# Swapping side chains in a minibinder for a MarR family regulator

The target is a MarR family transcriptional regulator from Roseburia.

Target sequence: MERIKRSETIGYKIRLLHNQLHKNMEAKREENEDNLTGMQRWTLGFLKDHADREVYQRDIEEAFSVSRATASNMLAVMERKGLIERAQVSHDARLKRLVLTDKAAALLDGAERDIREMEARLTAGLSEEDVEHLKRCLDQMLQNLDVTIAEDTRCCCKPKQ

Starting binder: QKLSDLFSPSFIRKAVKFIKKSIKKNKKIKDPEAKMFKVINELFDKHGTLFVFLSPDQAVKAAKALVKIALKELGLQ

Computed backbone of the complex, before any changes:
Amino acid sequence: MERIKRSETIGYKIRLLHNQLHKNMEAKREENEDNLTGMQRWTLGFLKDHADREVYQRDIEEAFSVSRATASNMLAVMERKGLIERAQVSHDARLKRLVLTDKAAALLDGAERDIREMEARLTAGLSEEDVEHLKRCLDQMLQNLDVTIAEDTRCCCKPKQ
Amino acid sequence: QKLSDLFSPSFIRKAVKFIKKSIKKNKKIKDPEAKMFKVINELFDKHGTLFVFLSPDQAVKAAKALVKIALKELGLQ
């Protein structure tokens, strides 16, 4: 009766991949010198994710559950850093929406490039068909373990839109 | 999205341990919201890679959930 070889299990391989991916991302963070606080970085990401609509300070207050004063202070710092601008909207001259600057967009593109480079390195030597099959298998495994993935409609151009 | 879907119990314990230290470090901040904001920034600055594949909404929501656990364990909730 042959015992299961633990090093051949999917679980063991996932553990090794997770650990190595984490190490590589930590090394990339240590090279980054953008001087953004964590909340400033997530605010830029929020603005990028919702660029298809008008975003106001109240939306930041609600999304992050912070007071008007806290949001205003953070946004003022980000504006002084040249990361965001306030723009009038055509339907109400009193309203000013938050807009990413080219400087901020370039910073976000750099972070996305790092993720894309890691993905390319991870899948090197696999065909597009292999990668697609792998993703479907991983989705099924997550479902088998009752894990829910929140959809990101801005990433990977989901066909149902 | 449940916190337990995003992080293993050991990662949650490590994050909560860091957050407890951050809360104590910032105890002179009187405004509870300002303190939470500072603590969350310190969490992202130190352990941001734990959140790298999350959307901004998910990341902030998860960080707040971790702070709530830390506050409960410190008896401050």

Every structure and every shift in binding here is a computed prediction, not a measurement.

Step 1. The binder gets glutamate in place of both Asp5, which rests on target Val147, and Asn41, which hydrogen-bonds to the target backbone at Gly38 and Met39. Gain, loss or no change? Result: a predicted loss, so the starting design remains the parent, the one we build on. Glu41 trades those backbone bonds for a bond to target Thr37, and Glu5 only grazes the target. The lost bonds are a plausible cause, though either swap could contribute.

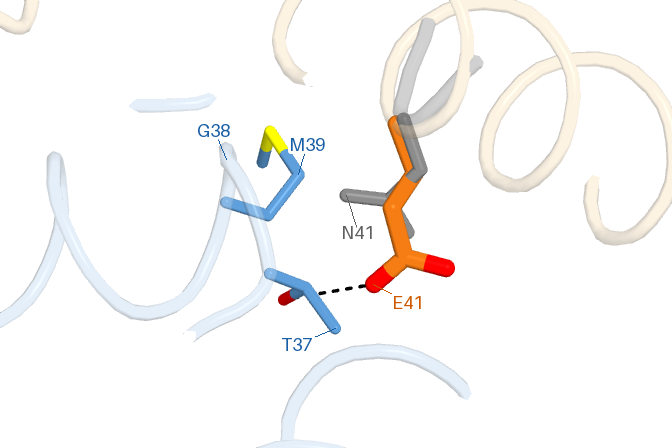
Glutamate (orange) in place of binder Asn41 (gray), with target Thr37, Gly38 and Met39 in blue. The close-ups each come from a single predicted structure, whose polar contacts are dashed; the discussion ignores those that don't recur across predictions.

Step 2. Serine goes in place of binder Asp45, whose backbone bonds to target Arg29, and leucine in place of Pro56, which sits against target Trp42, Gly45 and Phe46. What is this likely to do to binding? Result: likely diminish it. Ser45 bonds to the backbone of target Gly38 instead, Leu56 loses target Gly45, and binder Ile40 leaves target Met39. Compact proline may fit this aromatic patch better, but its effect cannot be separated from the other swap's.

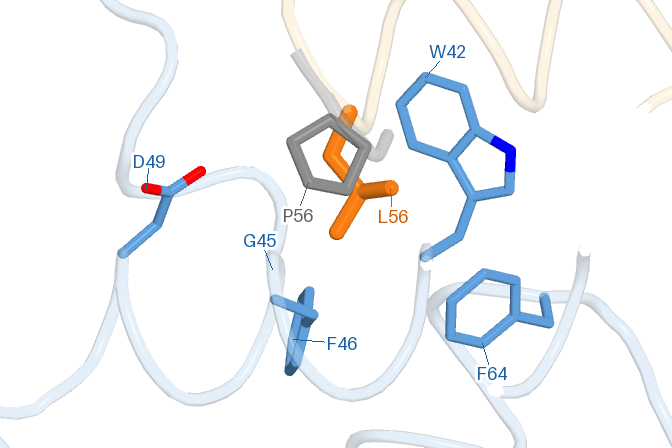
Leucine in place of binder Pro56, near target Trp42, Gly45 and Phe46.

Step 3. The binder takes serine in place of Asp5, beside target Val147, and tyrosine in place of Phe51, which leans on target Trp42. Is the pair favourable or unfavourable? Result: strongly unfavourable in the prediction. No reliable bound arrangement emerges, so there are no contacts to explain it. Burying tyrosine's hydroxyl could be costly, but that is a guess.

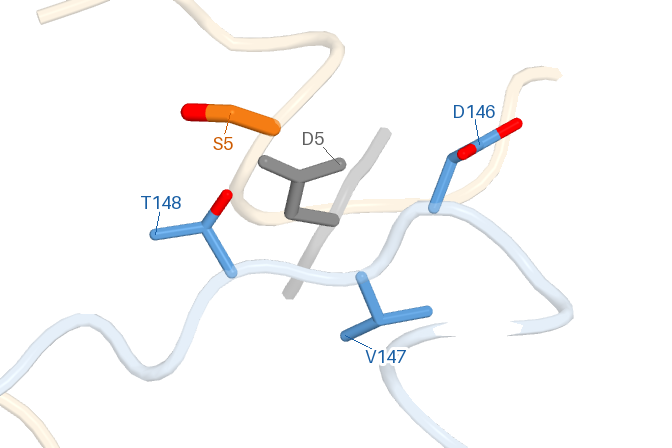
Serine in place of binder Asp5, with target Asp146, Val147 and Thr148.

Step 4. Does tyrosine in place of Asn41, the binder's helix 2 link to the backbone of target Gly38 and Met39, help, hurt or do neither? Result: it is predicted to hurt badly. The binder cannot be placed on the target with any confidence. A large ring probably has no room where the short amide approaches the target's main chain.

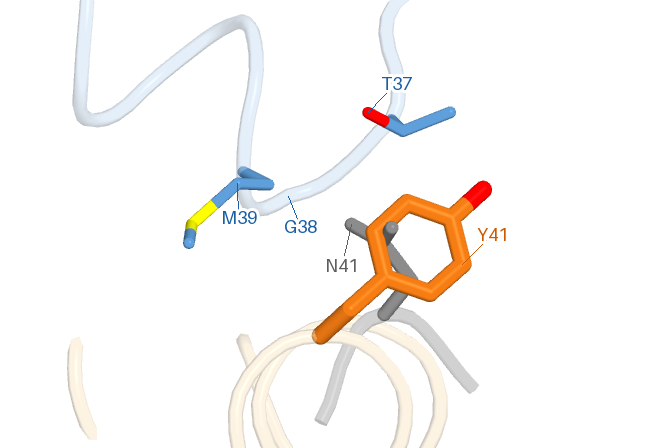
Tyrosine in place of binder Asn41, with target Thr37, Gly38 and Met39.

Step 5. Binder Thr49 touches target Met25, Glu26 and Arg29 and hydrogen-bonds to that glutamate, while binder Val60 meets target Met39, Trp42 and Phe64. What is the outcome of glutamine in place of Thr49 and isoleucine in place of Val60? Result: a reduction in modelled binding. Ile60 keeps the same partners, but Gln49 touches only target Glu26, without the hydrogen bond. That makes position 49 the likelier culprit.

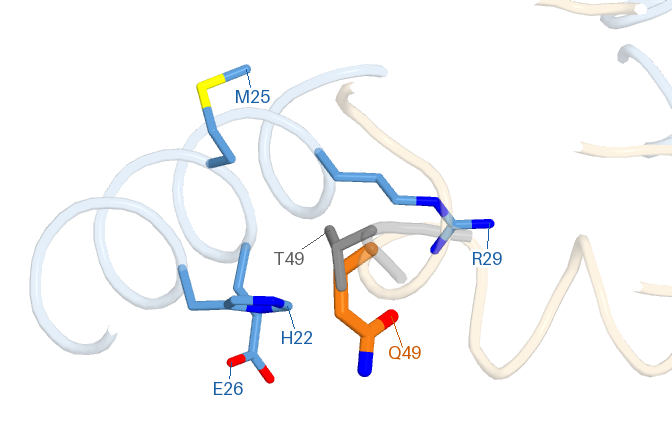
Glutamine in place of binder Thr49, with target His22, Met25, Glu26 and Arg29.

Step 6. Phe11, in the binder's first helix, has no lasting contact with the target. Does glutamate in its place make a better or a worse binder? Result: a better one, by prediction, and it becomes the parent. Glu11 only brushes target His18. A charged side chain may suit the rim of the interface better than an unpartnered hydrophobic ring.

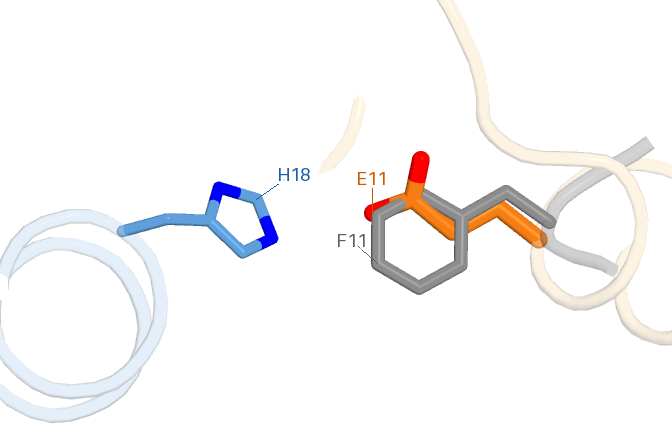
Glutamate in place of binder Phe11, near target His18.

Step 7. Binder Asp5 now touches target Val147 and bonds to the backbone of target Thr148, while Glu11 skims target His18. Gain, loss or no change from leucine in place of each? Result: a computed loss. The leucines keep those touches, but the Thr148 bond goes, as do binder Gln1's bond to target Ala150 and binder Thr49's contact with target His22. Polar residues seem preferable at one or both positions.

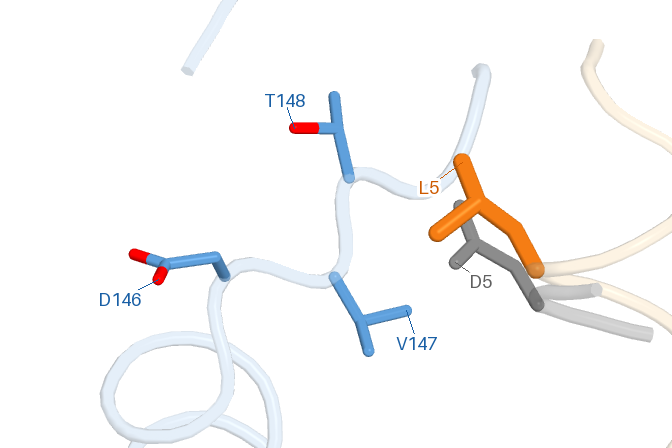
Leucine in place of binder Asp5, with target Asp146, Val147 and Thr148.

Step 8. Gln1, at the binder's tip, hydrogen-bonds to the backbone of a target loop at Thr148 and Ala150. What is isoleucine in its place likely to do to binding? Result: likely weaken it. Ile1 makes no consistent contact, presumably because a hydrocarbon side chain cannot replace the amide's hydrogen bonds.

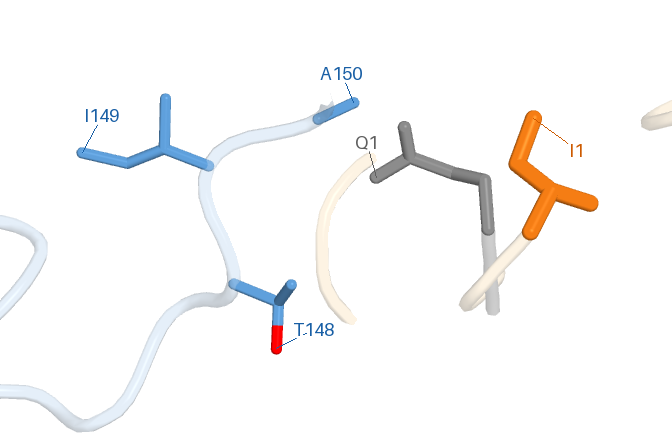
Isoleucine in place of binder Gln1, with target Thr148, Ile149 and Ala150.

Step 9. Met36 lies in the binder's second helix and does not steadily touch the target. Is glutamate in its place favourable or unfavourable? Result: predicted to be favourable, so Glu36 joins Glu11 in the parent. Glu36 also stays clear of the target, and binder Glu33 loses its contact with target Val66. The contacts do not explain this gain.

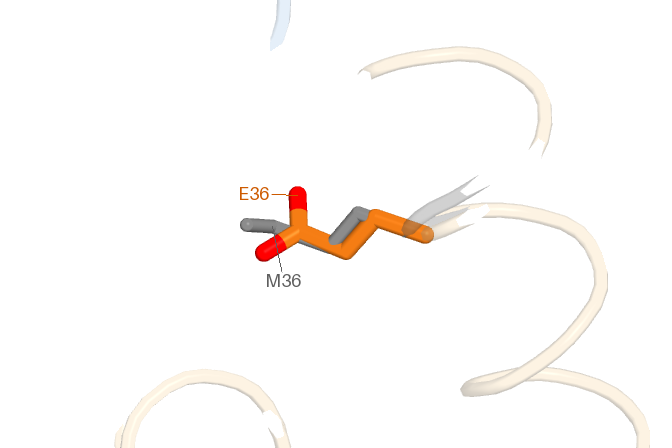
Glutamate in place of binder Met36, with no target residue close enough to draw.

Step 10. Binder Glu33, in helix 2, hydrogen-bonds to target Ser67 and Thr70, including the serine's backbone. Does valine in its place help, hurt or leave things level? Result: it hurts predicted binding severely. Val33 rests on target Val66, as does binder Phe37 now, but those hydrogen bonds are gone. Extra hydrophobic contact seems a poor substitute for a carboxylate among hydroxyl and backbone donors.

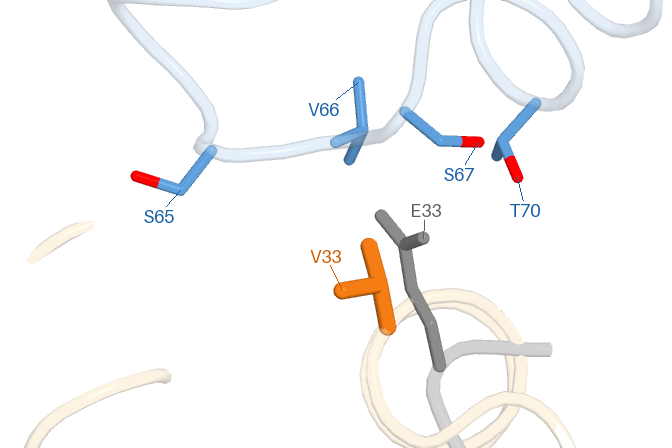
Valine in place of binder Glu33, with target Val66, Ser67 and Thr70.

Step 11. Binder Asn41 nestles against target Thr37 and Met39 while bonding to the target backbone at Gly38 and Met39. What comes of histidine in its place? Result: a large predicted reduction. His41 keeps the Met39 bond but merely touches Gly38, and binder Val60 loses target Trp42. Glutamate and tyrosine are also bigger than asparagine, which suggests this site needs both its small size and its bonding geometry.

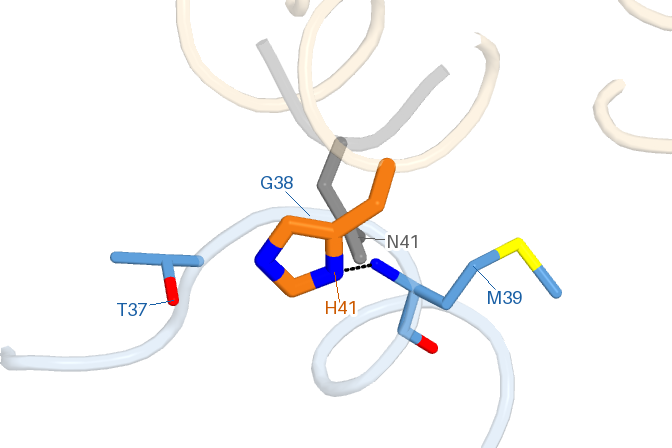
Histidine in place of binder Asn41, with target Thr37, Gly38 and Met39.

Step 12. Leucine goes in place of binder Asp5, against target Val147, and threonine in place of Lys64, which reaches from helix 3 to bond with the backbone of target Ser65. A better binder or a worse one? Result: worse, as modelled. Leu5 hardly reaches Val147, Thr64 holds no regular contact, and binder Gln1 loses its bonds to target Thr148 and Ala150. A loosened binder tip may be the cost, though neither swap is tested alone.

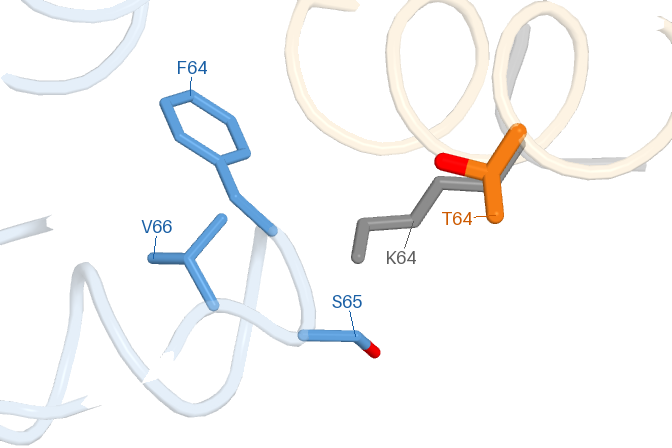
Threonine in place of binder Lys64, with target Phe64, Ser65 and Val66.

Step 13. Binder Phe37, in helix 2, presses against target Met39, Thr70 and Met74. Gain, loss or no change from proline in its place? Result: a large predicted loss. Pro37 only grazes Met39 and Thr70, and binder Glu33 loses much of its hold on target Ser67 and Thr70, though its backbone now bonds to the latter. Proline removes a broad hydrophobic face and probably distorts the helix too.

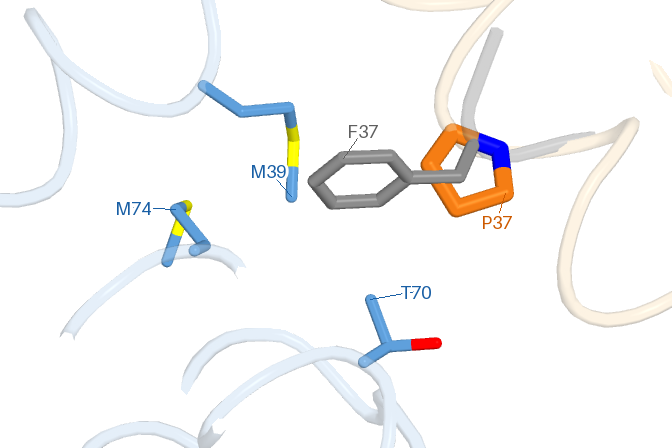
Proline in place of binder Phe37, with target Met39, Thr70 and Met74.

Step 14. The binder gets alanine in place of Phe44, which lies against target Gly38 and Trp42, and valine in place of Asp57, which touches target Ala63. What is this likely to do to binding? Result: likely enhance it, and both swaps enter the parent. Ala44 still meets Trp42 and its backbone bonds to target Arg29, Val57 settles on target Phe46, and binder Ile40 now reaches Trp42 too. Less bulk may let helix 2 sit more snugly, and valine may suit an aromatic neighbour, but neither swap can take sole credit.

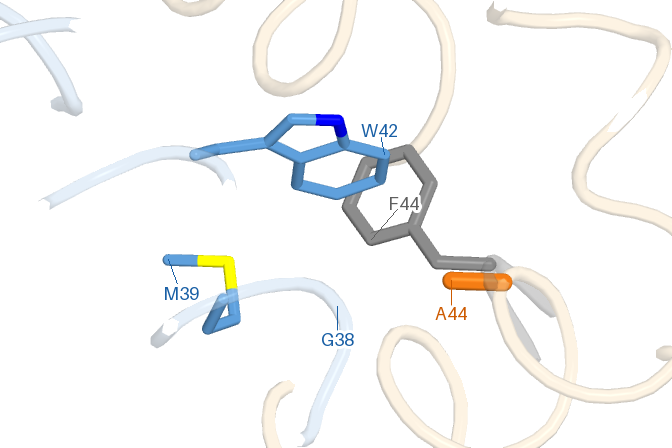
Alanine in place of binder Phe44, with target Gly38, Met39 and Trp42.

Step 15. Binder Lys64 now bonds to the backbone of target Phe64 and Ser65. Is histidine in its place favourable or unfavourable? Result: neither; the prediction looks neutral, and the parent stays. His64 keeps the bond to target Phe64 and still touches Ser65. Small packing shifts elsewhere appear to make little net difference.

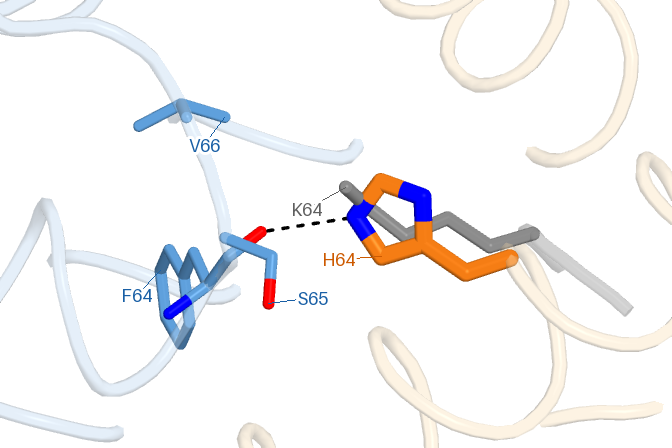
Histidine in place of binder Lys64, with target Phe64, Ser65 and Val66.

Step 16. How does tyrosine rate in place of binder Phe37, the ring against target Met39, Thr70 and Met74: helpful, harmful or neutral? Result: about neutral in the prediction, so the parent keeps phenylalanine. Tyr37 holds the same partners, although binder Lys64 loses its bond to target Phe64. Set beside proline, this suggests that an aromatic ring on an intact helix is what matters.

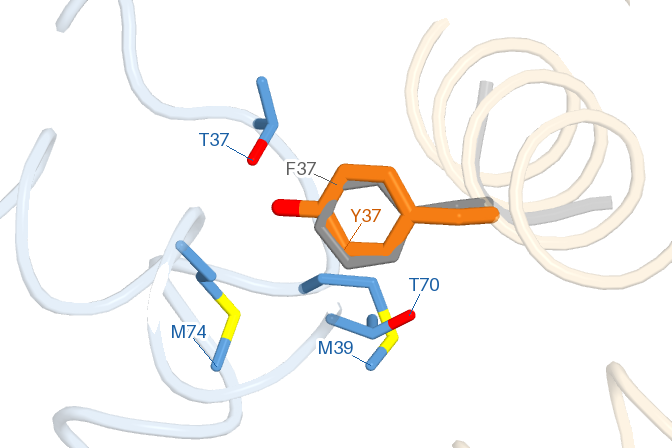
Tyrosine in place of binder Phe37, with target Met39, Thr70 and Met74.

Step 17. What is the outcome of asparagine in place of binder Lys64, with its bonds to the target backbone at Phe64 and Ser65? Result: no meaningful predicted shift, and the parent stands. The shorter Asn64 gives up those bonds and scarcely touches target Phe64. They therefore seem dispensable, hinting that the loss in step 12 owes more to Leu5 or to something particular to threonine.

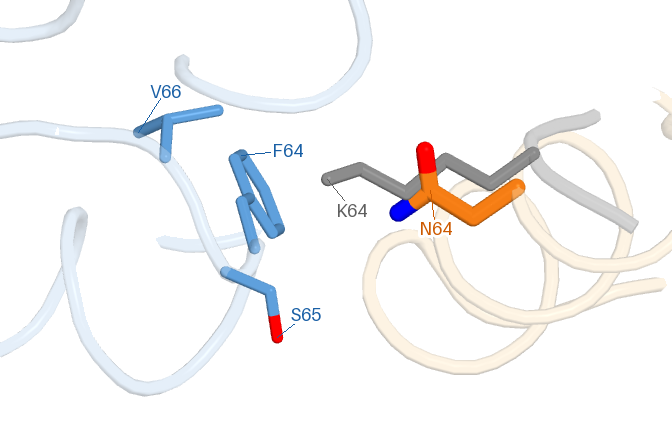
Asparagine in place of binder Lys64, with target Phe64, Ser65 and Val66.

The best design overall comes from step 14, with glutamate in place of Phe11 and Met36, alanine in place of Phe44 and valine in place of Asp57. It is predicted to bind far better than the start, and its interface is modelled with confidence.

Final binder: QKLSDLFSPSEIRKAVKFIKKSIKKNKKIKDPEAKEFKVINELADKHGTLFVFLSPVQAVKAAKALVKIALKELGLQ

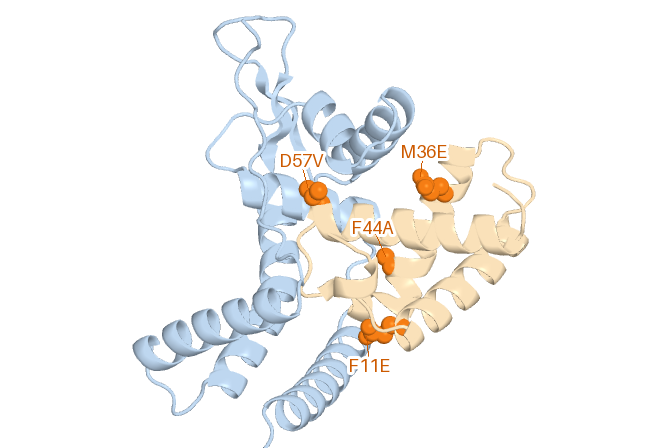
The final complex, with the target pale blue, the binder pale orange and the side chains that differ from the start as orange spheres.

So what does this target want? The predictions most clearly favour three features on the binder's second helix: glutamate at 33 for target Ser67 and Thr70, phenylalanine or tyrosine at 37 against target Met39 and Met74, and asparagine at 41 for the target backbone at Gly38 and Met39. Nearby, binder Ile40, Ala44, Phe51, Pro56, Val57, Ala59 and Val60 form a nonpolar cover over target Trp42 and Phe46, where bigger is not necessarily better.

Around that core, the predictions favour glutamine at binder position 1 and glutamate at 11 and 36. Keeping Asp5, Asp45, Thr49, Phe51 and Pro56 looks prudent, though that evidence comes from paired swaps, while position 64 accepts lysine, histidine or asparagine. They argue against larger side chains at 41, proline at 37, and hydrophobic replacements for the hydrogen-bonding residues at 1 and 33.